# Fitting a nanobody to an EexN family lipoprotein

Acidic side chains, small hydroxyl groups and hydrophobic patches lie side by side on the helices of this EexN family lipoprotein from Providencia. A binder has to cover the nonpolar surface while offering partners to the polar groups that it takes away from water.

Target sequence: MSKYFLLVNIIISVITTSGCNDKTSVEWYVNNHDDLVAKYTECLLTDSWHDIACKNVRSAKNHEANELDIQEGLKVAQQELFEIRESLLVSDLNTLSK

Starting nanobody (VHH): QVQLQESGGGLVQAGGSLRLSCKASGIALRTYNTTWYRQAPGKERELVALISYRGLAVTVDSVKGRFTISRDNVQNTVYLEMNNLKPEDTAVYYCNAVNVHIGANYWGQGTQVTVSS

Co-folded model of the target and the binder:
């Protein structure tokens, strides 16, 4: 069982991991669903769709939209967004109350 | 008694760095959404950065890439790491902690940041 079997596996792994992606590329988000959901949530909150990372994560979200972990993650993200927006409204109501 | 105490402000040259701290007593920040706001003279208070109780950290566009918000649950402290500071970052920086589930809202007294050109 040979050194050739191990070498083939090593070569295949190196080939399939072509290039280091920055953590904002479409390829990164397609392969890293936790980062996808977190960044997409940030972009929704800040409405920063002109930002390249936000454009890329939206493309990745559209590509992965049928994956169950994406659907579940986006549902949780919407709840978190609602709570963040409520927090900011509360902060604004009390910013000059002193 | 609940208290938020900001520290780490001061005078710094443009291009410099500061790290602000917001240390809490009487509450656990891990259950709060914590926000940094700033207010420059003659301007309205504005949002700078937020870290949610779940750990989502966001910054506004004007400081993106330069400021980072983080939380240390052991030290019960939220930080704002400010790099590549500009004169327009000059302001009083305020820490705010909100838990909407119990209706809690706390503010610190603020810390002055002055960036000279």
């Amino acid at each position: 069982m040979s050194k050739y079997f191990l070498l083939v596996n090593i070569i295949i792994s190196v080939i399939t991991t072509s290039g280091c992606n920055d953590k904002t590329s479409v390829e990164w988000y397609v392969n890293n669903h936790d980062d996808l959901v977190a960044k997409y949530t940030e972009c929704l909150l800040t409405d920063s769709w002109h930002d390249i990372a936000c454009k890329n994560v939206r493309s990745a979200k559209n590509h992965e939209a049928n994956e169950l972990d994406i659907q579940e993650g986006l549902k949780v993200a919407q709840q978190e967004l609602f709570e963040i927006r409520e927090s900011l409204l509360v902060s604004d109501l009390n910013t000059l109350s002193k | 008694q609940v208290q938020l105490q900001e520290s780490g402000g001061g005078l710094v040259q443009a291009g410099g760095s500061l790290r602000l701290s917001c240390k809490a007593s009487g509450i656990a920040l891990r259950t709060y959404n914590t926000t940094w706001y700033r207010q420059a003279p003659g301007k309205e208070r504005e949002l700078v950065a937020l870290i949610s109780y779940r750990g989502l950290a966001v910054t506004v566009d004007s400081v993106k890439g330069r400021f980072t918000i983080s939380r240390d649950n052991v030290q019960n402290t939220v930080y704002l790491e400010m790099n590549n500071l500009k004169p327009e970052d000059t302001a009083v920086y305020y820490c705010n902690a909100v838990n909407v589930h119990i209706g809690a809202n706390y503010w610190g007294q603020g810390t002055q940041v002055t960036v000279s050109s």

At the outset, the binder's CDR2 lies against target T41, L45, E80 and I84, while CDR3 follows the target from E83 to N94. Both chains are numbered sequentially, without an antibody scheme. All structures and effects on binding here are computed, not measured. Each candidate is built from the current lead, initially the starting nanobody, and compared with it.

## Y53G, V100I and H101Y

What happens when CDR2 loses a ring and two CDR3 side chains grow? Predicted binding is stronger. G53 gives up the tyrosine's hydrogen bond to target E83, but I100 now reaches that glutamate, and Y101 bonds to both target E83 and Q79. Binder N33 also gains a bond to the backbone of target E83. No single edit can be credited, and all three pass into the current lead.

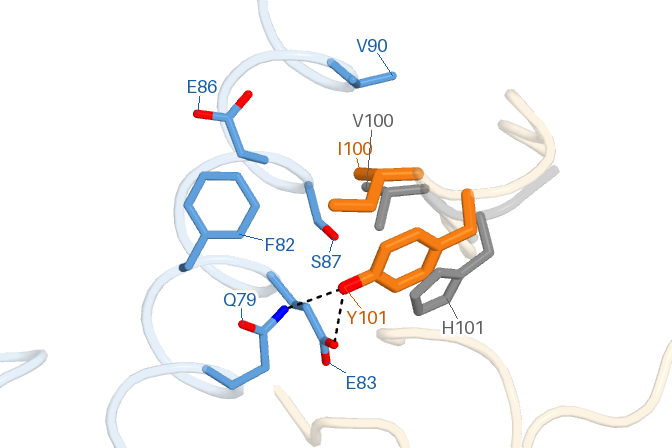
V100I and H101Y beside target Q79, E83 and E86, with old side chains gray, new ones orange and target residues blue. The close-ups each come from a single predicted structure, whose polar contacts are dashed; some don't hold up in repeat predictions, and the text doesn't count them.

## N33T, S52P and G55N

How does threonine in CDR1 fare with proline and asparagine in CDR2? This candidate underperforms in silico. T33 still touches target S87 but lacks the asparagine's hydrogen bonds, and P52 has no hydroxyl to offer target E80. Binder position 55 contributes little contact in either form, so the lost bonds are the likelier cause.

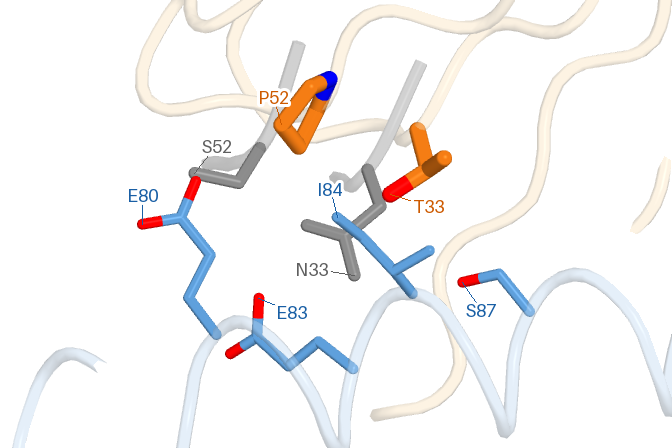
N33T and S52P near target E80, E83, I84 and S87.

## S52N and Y101L

What follows from an amide in CDR2 and a leucine in CDR3? Predicted binding is far weaker, and the nanobody cannot be placed reliably. In the current lead, S52 hydrogen-bonds to target E80, and Y101 to target Q79 and E83. Leucine's side chain cannot make such bonds, and asparagine may fit poorly in serine's space.

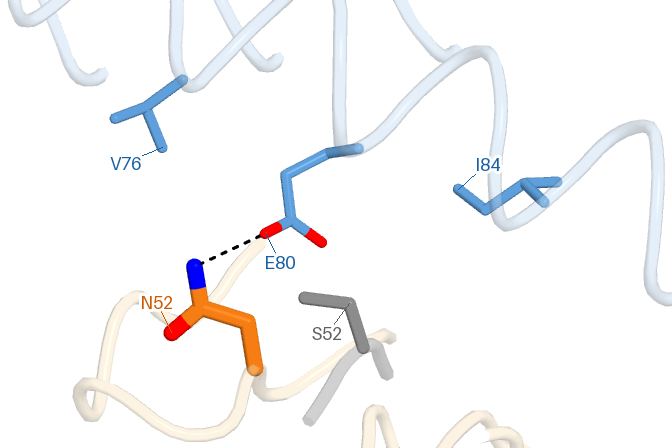
S52N with target V76, E80 and I84.

## G53R and Y101W

Do arginine in CDR2 and tryptophan in CDR3 suit this helix? The modelled interface improves. Where glycine made no lasting contact, R53 forms a salt bridge with target E83. W101 loses the bond to target Q79 but keeps one to E83 and lays its larger ring against target F82. Charge pairing and aromatic packing may both help, and both edits join the current lead.

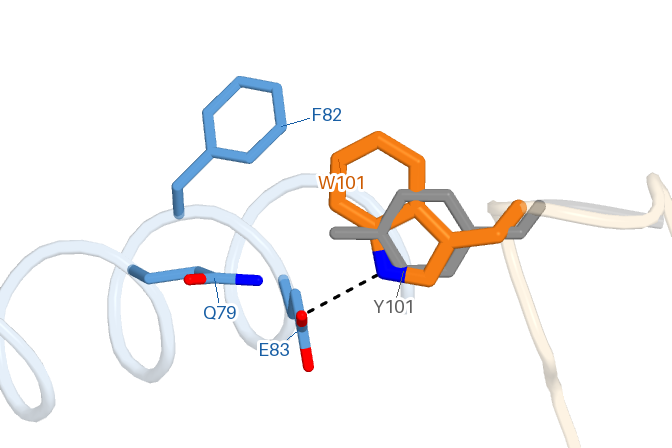
Y101W beside target Q79, F82 and E83.

## L56I, V58I and N105R

What do two CDR2 isoleucines and a CDR3 arginine bring? The candidate is predicted to bind worse. L56 rested on target T41 and E80, whereas I56 only grazes L45 and E80, perhaps because it branches nearer the backbone. I58 keeps target L45 but loses E42, and R105 stays on target V90. A new salt bridge from binder R54 to target E80 apparently does not compensate.

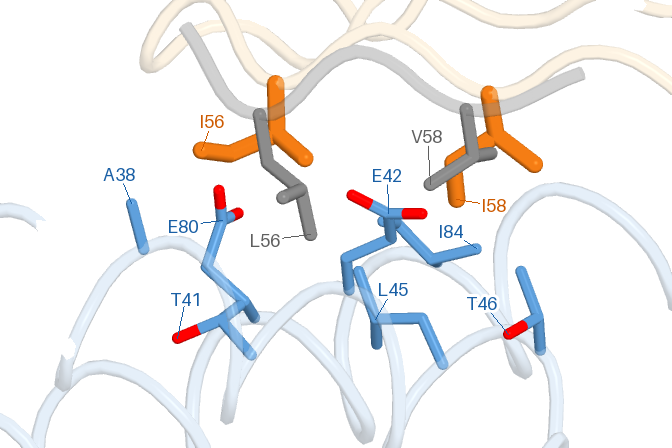
L56I and V58I among target T41, E42, L45 and E80.

## N105H

Does a ring at this CDR3 position matter? Predicted binding is essentially unchanged. Histidine leans on target V90 just as asparagine does, suggesting that the ring finds nothing extra to engage. The current lead keeps N105.

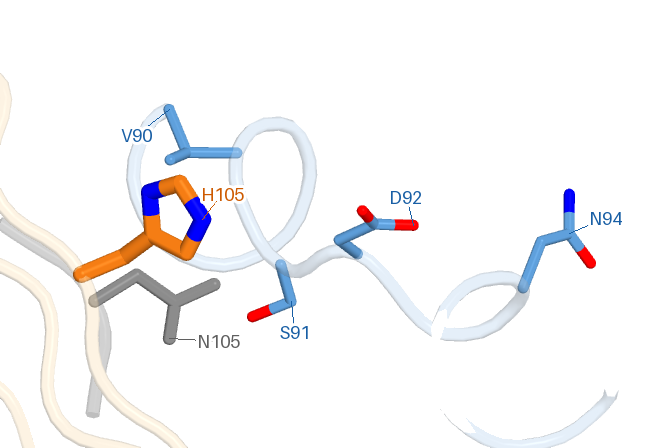
N105H near target V90 and N94.

## L56P and N96G

What if proline enters CDR2 and glycine enters CDR3? The modelled interface deteriorates. P56 retains target E80 but no longer reaches T41, and G96 loses the hydrogen bond to target S91. These losses seem to outweigh new salt bridges from binder R54 to target E80 and E83, and a bond from binder Y37 to target D92.

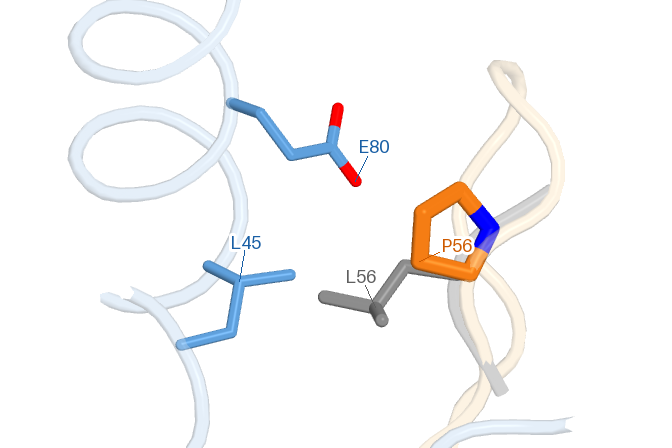
L56P near target L45 and E80, with the old binder overlaid on the new pose.

## L50Q, R54Q and V98R

How do two CDR2 glutamines and a CDR3 arginine perform? This candidate is predicted to bind much more weakly, with no trustworthy placement on the target. Previously, L50 covered target I84 and L88, R54 lay along target V76 and E80, and V98 met target S87 and V90. Making two hydrophobic contacts polar is plausibly costly, though the three effects cannot be separated.

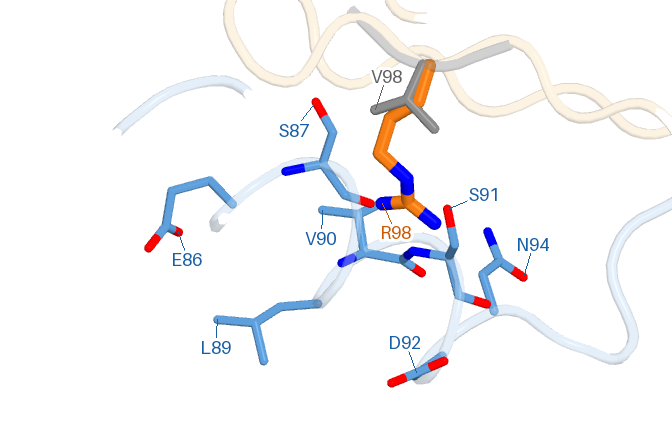
V98R overlaid on the earlier design's pose, near target S87, V90 and S91.

## L50W

Does the hydrophobic patch under CDR2 favor tryptophan? Predicted binding is weaker. The indole keeps target I84 and reaches L45 but leaves L88, while binder V58 loses its own contact with target L45. The extra bulk appears to displace existing packing.

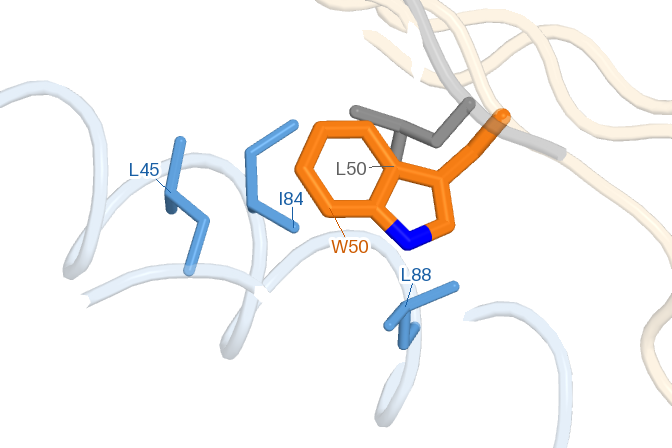
L50W among target L45, I84 and L88.

## L50N and V98A

What comes of asparagine in CDR2 and alanine in CDR3? The pair underperforms in silico. N50 only brushes target I84 and L88, and A98 hardly reaches target S87 and loses V90. Binder N33 and N96 also lose their hydrogen bonds to target S87 and S91, so nonpolar packing may hold the polar contacts in register.

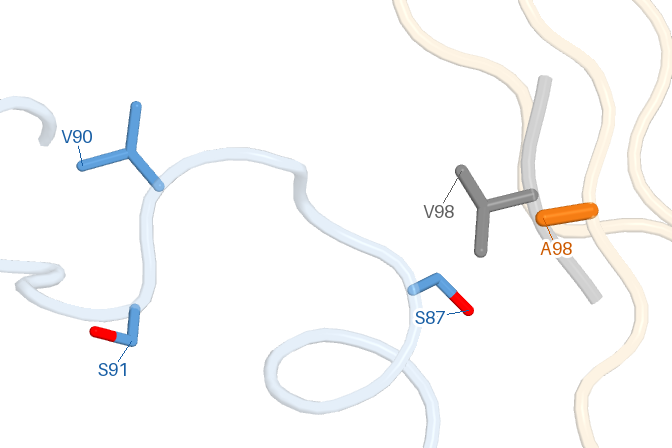
V98A beside target S87, V90 and S91.

## S52P

What does this CDR2 proline do alone? The modelled interface deteriorates sharply. P52 still touches target I84, but the serine's hydrogen bond and packing with target E80 disappear. Binder L50 also leaves target L88, and binder R54 leaves target V76 and E80, suggesting that serine helps seat the whole loop.

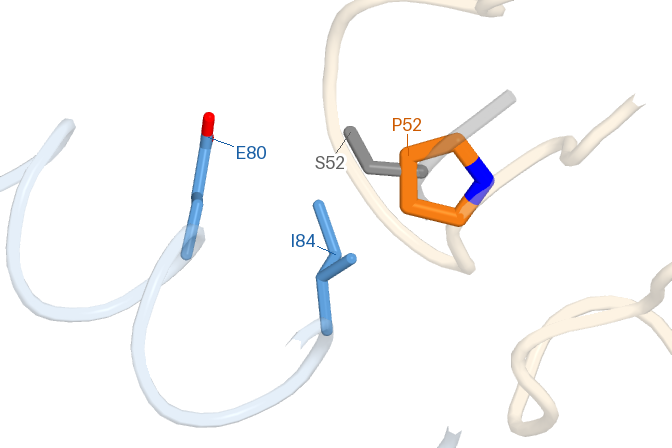
S52P next to target E80 and I84.

## G55N, I100K and N105D

How do two new CDR3 charges fare alongside a CDR2 asparagine? The candidate is predicted to bind more weakly. K100 keeps most of the isoleucine's packing but loses target S87 and forms no salt bridge with the nearby glutamates. D105 leaves target V90, and N55 finds no stable partner. Binder V98 also loses target V90, and framework Y37 and W107 lose target S91, as if this end of the interface had loosened.

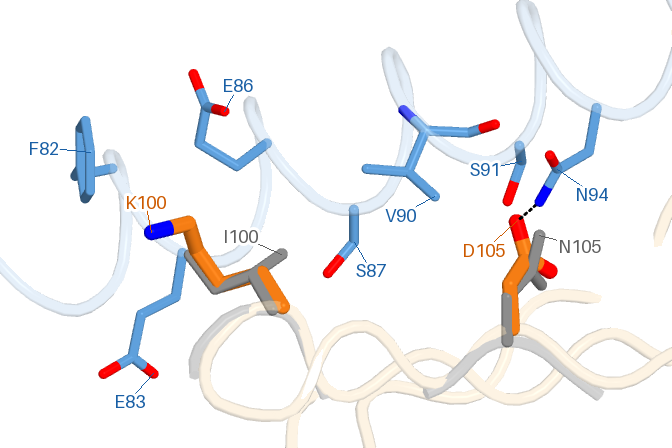
I100K and N105D along target E83, E86, S87 and V90.

## L56E and V98A

What results from an acid in CDR2 and a smaller residue in CDR3? Predicted binding is much weaker, and no dependable arrangement of the complex emerges. L56 lay against target T41 and E80, so a glutamate there probably meets charge repulsion. Alanine may add to the cost by trimming the packing on target S87 and V90.

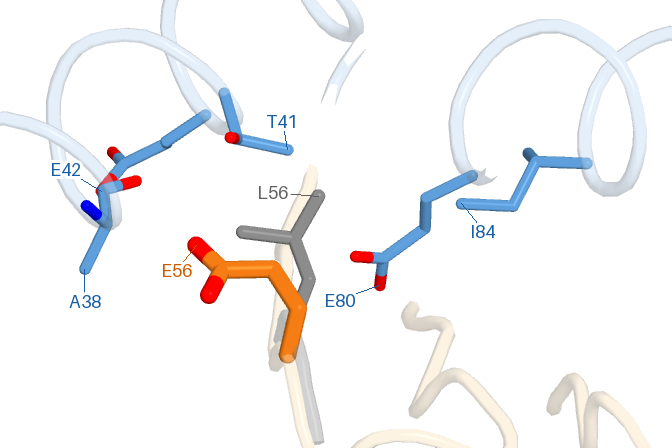
L56E with target T41, E42 and E80.

## L50Y

Does tyrosine behave differently from tryptophan at this CDR2 site? It too is predicted to bind worse than the current lead. Y50 keeps target I84 and L88 and adds L45, but binder V58 again loses that leucine, and binder K64 loses a salt bridge with target D51. Both rings seem to gain contact at a neighbor's expense.

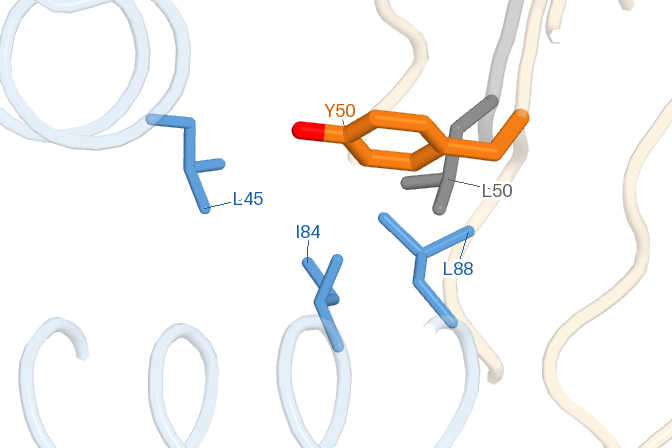
L50Y among target L45, I84 and L88.

## I100T, G103K and N105D

What does a more polar CDR3 do? It underperforms in silico. T100 keeps target E86 and S87 but loses F82 and E83, and binder W101 also comes off target F82. D105 adds a hydrogen bond to target N94, while position 103 stays out of steady contact. The lost packing probably matters more than the added bond.

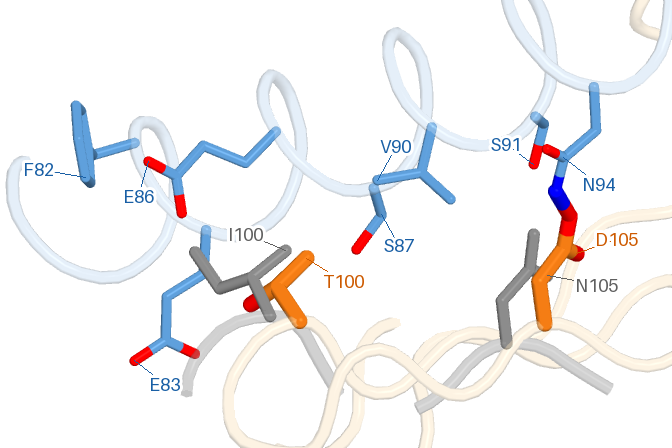
I100T and N105D near target F82, E83, V90 and N94.

## L50V and S52N

What if one CDR2 side chain shrinks while another grows? The candidate is predicted to bind far worse. V50 loses target L88 and merely skims L45 and I84. N52 preserves a hydrogen bond to target E80 but not the serine's packing against it. Binder R54 gains a salt bridge to that glutamate, while binder N33 loses its bond to target S87. Polar links to E80 apparently cannot replace a close fit.

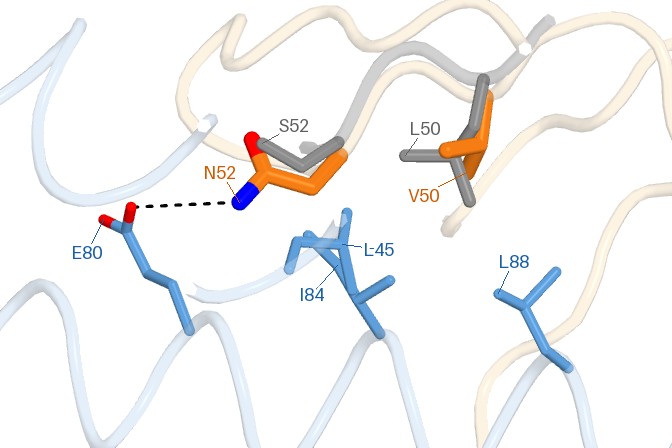
L50V and S52N beside target L45, E80, I84 and L88.

## N33Y

How does an aromatic ring fare in CDR1? Predicted binding is far weaker. Y33 lies against target I84 and S87, but the asparagine's hydrogen bonds to target S87 and the E83 backbone are gone. With only one edit involved, this points to a need for a compact polar group here.

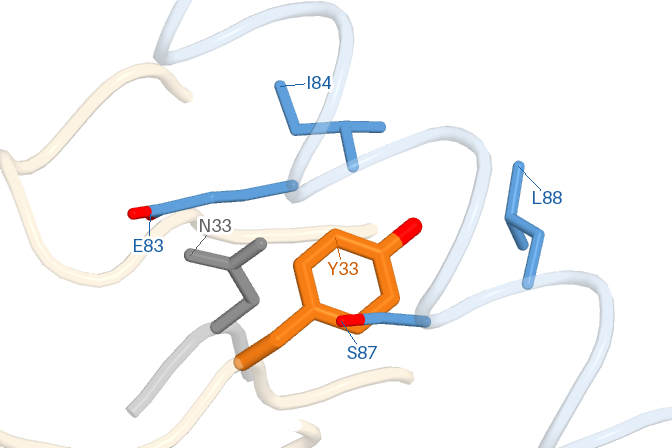
N33Y with target E83, I84 and S87.

## A57T, I100V and W101K

What do threonine in CDR2 and valine and lysine in CDR3 change? The modelled interface deteriorates. V100 falls short of target F82 and E83, and K101 trades the tryptophan's packing and hydrogen bond for a glancing contact with target E83. T57 adds only a faint touch on target E42. Positive charge seems a poor substitute for covering this patch.

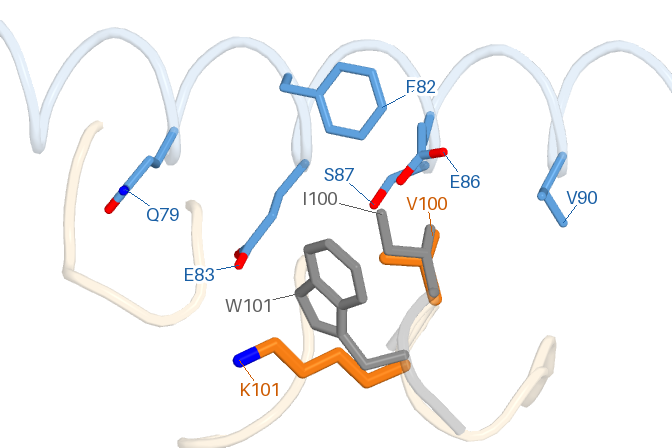
I100V and W101K near target F82, E83 and E86.

## L56H

Does histidine suit this leucine's place in CDR2? It outperforms the current lead in silico. H56 keeps the packing on target T41 and E80, extends it to L45, and hydrogen-bonds to E80. The imidazole plausibly suits this mixed surface by offering both a flat face and a polar nitrogen. Although binder K64 loses its salt bridge with target D51, the edit is kept.

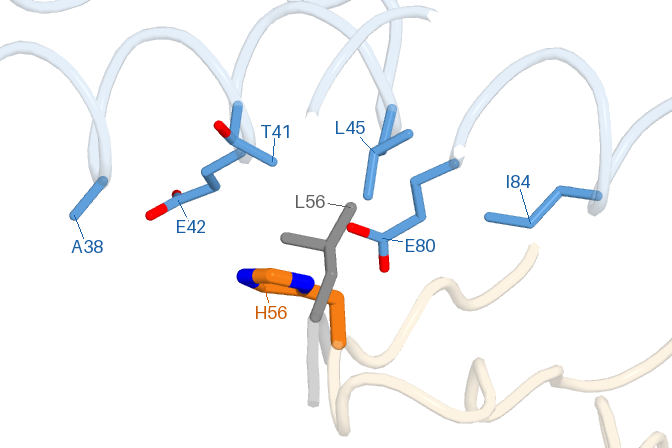
L56H among target T41, L45 and E80.

## The resulting nanobody: Y53R, L56H, V100I and H101W

The best design overall carries these four changes from the start and is predicted to bind far better than the starting nanobody. Its interface is modelled with moderate confidence.

Final sequence: QVQLQESGGGLVQAGGSLRLSCKASGIALRTYNTTWYRQAPGKERELVALISRRGHAVTVDSVKGRFTISRDNVQNTVYLEMNNLKPEDTAVYYCNAVNIWIGANYWGQGTQVTVSS

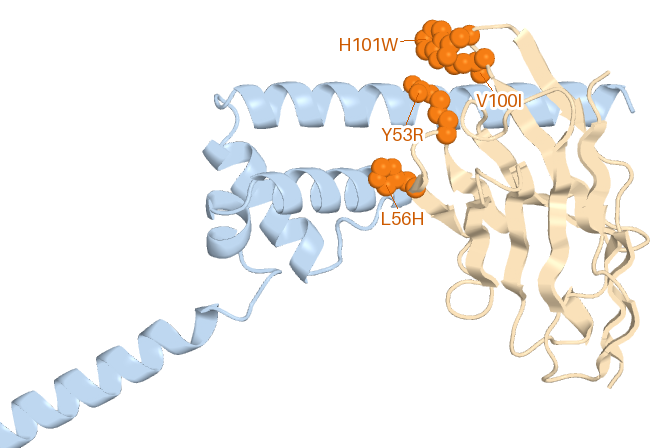
The whole final complex, with the target pale blue, the binder pale orange and side chains that differ from the start as orange spheres.

## What this target wants from a binder

The predictions favor compact hydrogen-bonding residues close to the helix. Binder N33 engages target S87 and the E83 backbone, and binder S52 engages target E80. Tyrosine at the first or proline at the second is enough to weaken predicted binding greatly.

Around them, the favored side chains match a surface that is both acidic and hydrophobic. Histidine at binder 56 spans target T41, L45 and E80, and is the only gain isolated by a single edit. Arginine at 53 pairs with target E83, while isoleucine at 100 and tryptophan at 101 cover target F82 and E83. Leucine at 50 fits target I84 and L88 better than either aromatic residue tried. Combined edits also suggest keeping binder V98 against target S87 and V90, and binder N96 bonded to target S91, whereas position 105 tolerates histidine.

The predictions disfavor an acid facing target E80, proline at binder 52 or 56, and smaller or more polar residues at 50, 98 and 100, although much of that evidence comes from grouped edits. A new salt bridge or hydrogen bond is not expected to help when it costs the close packing already in place.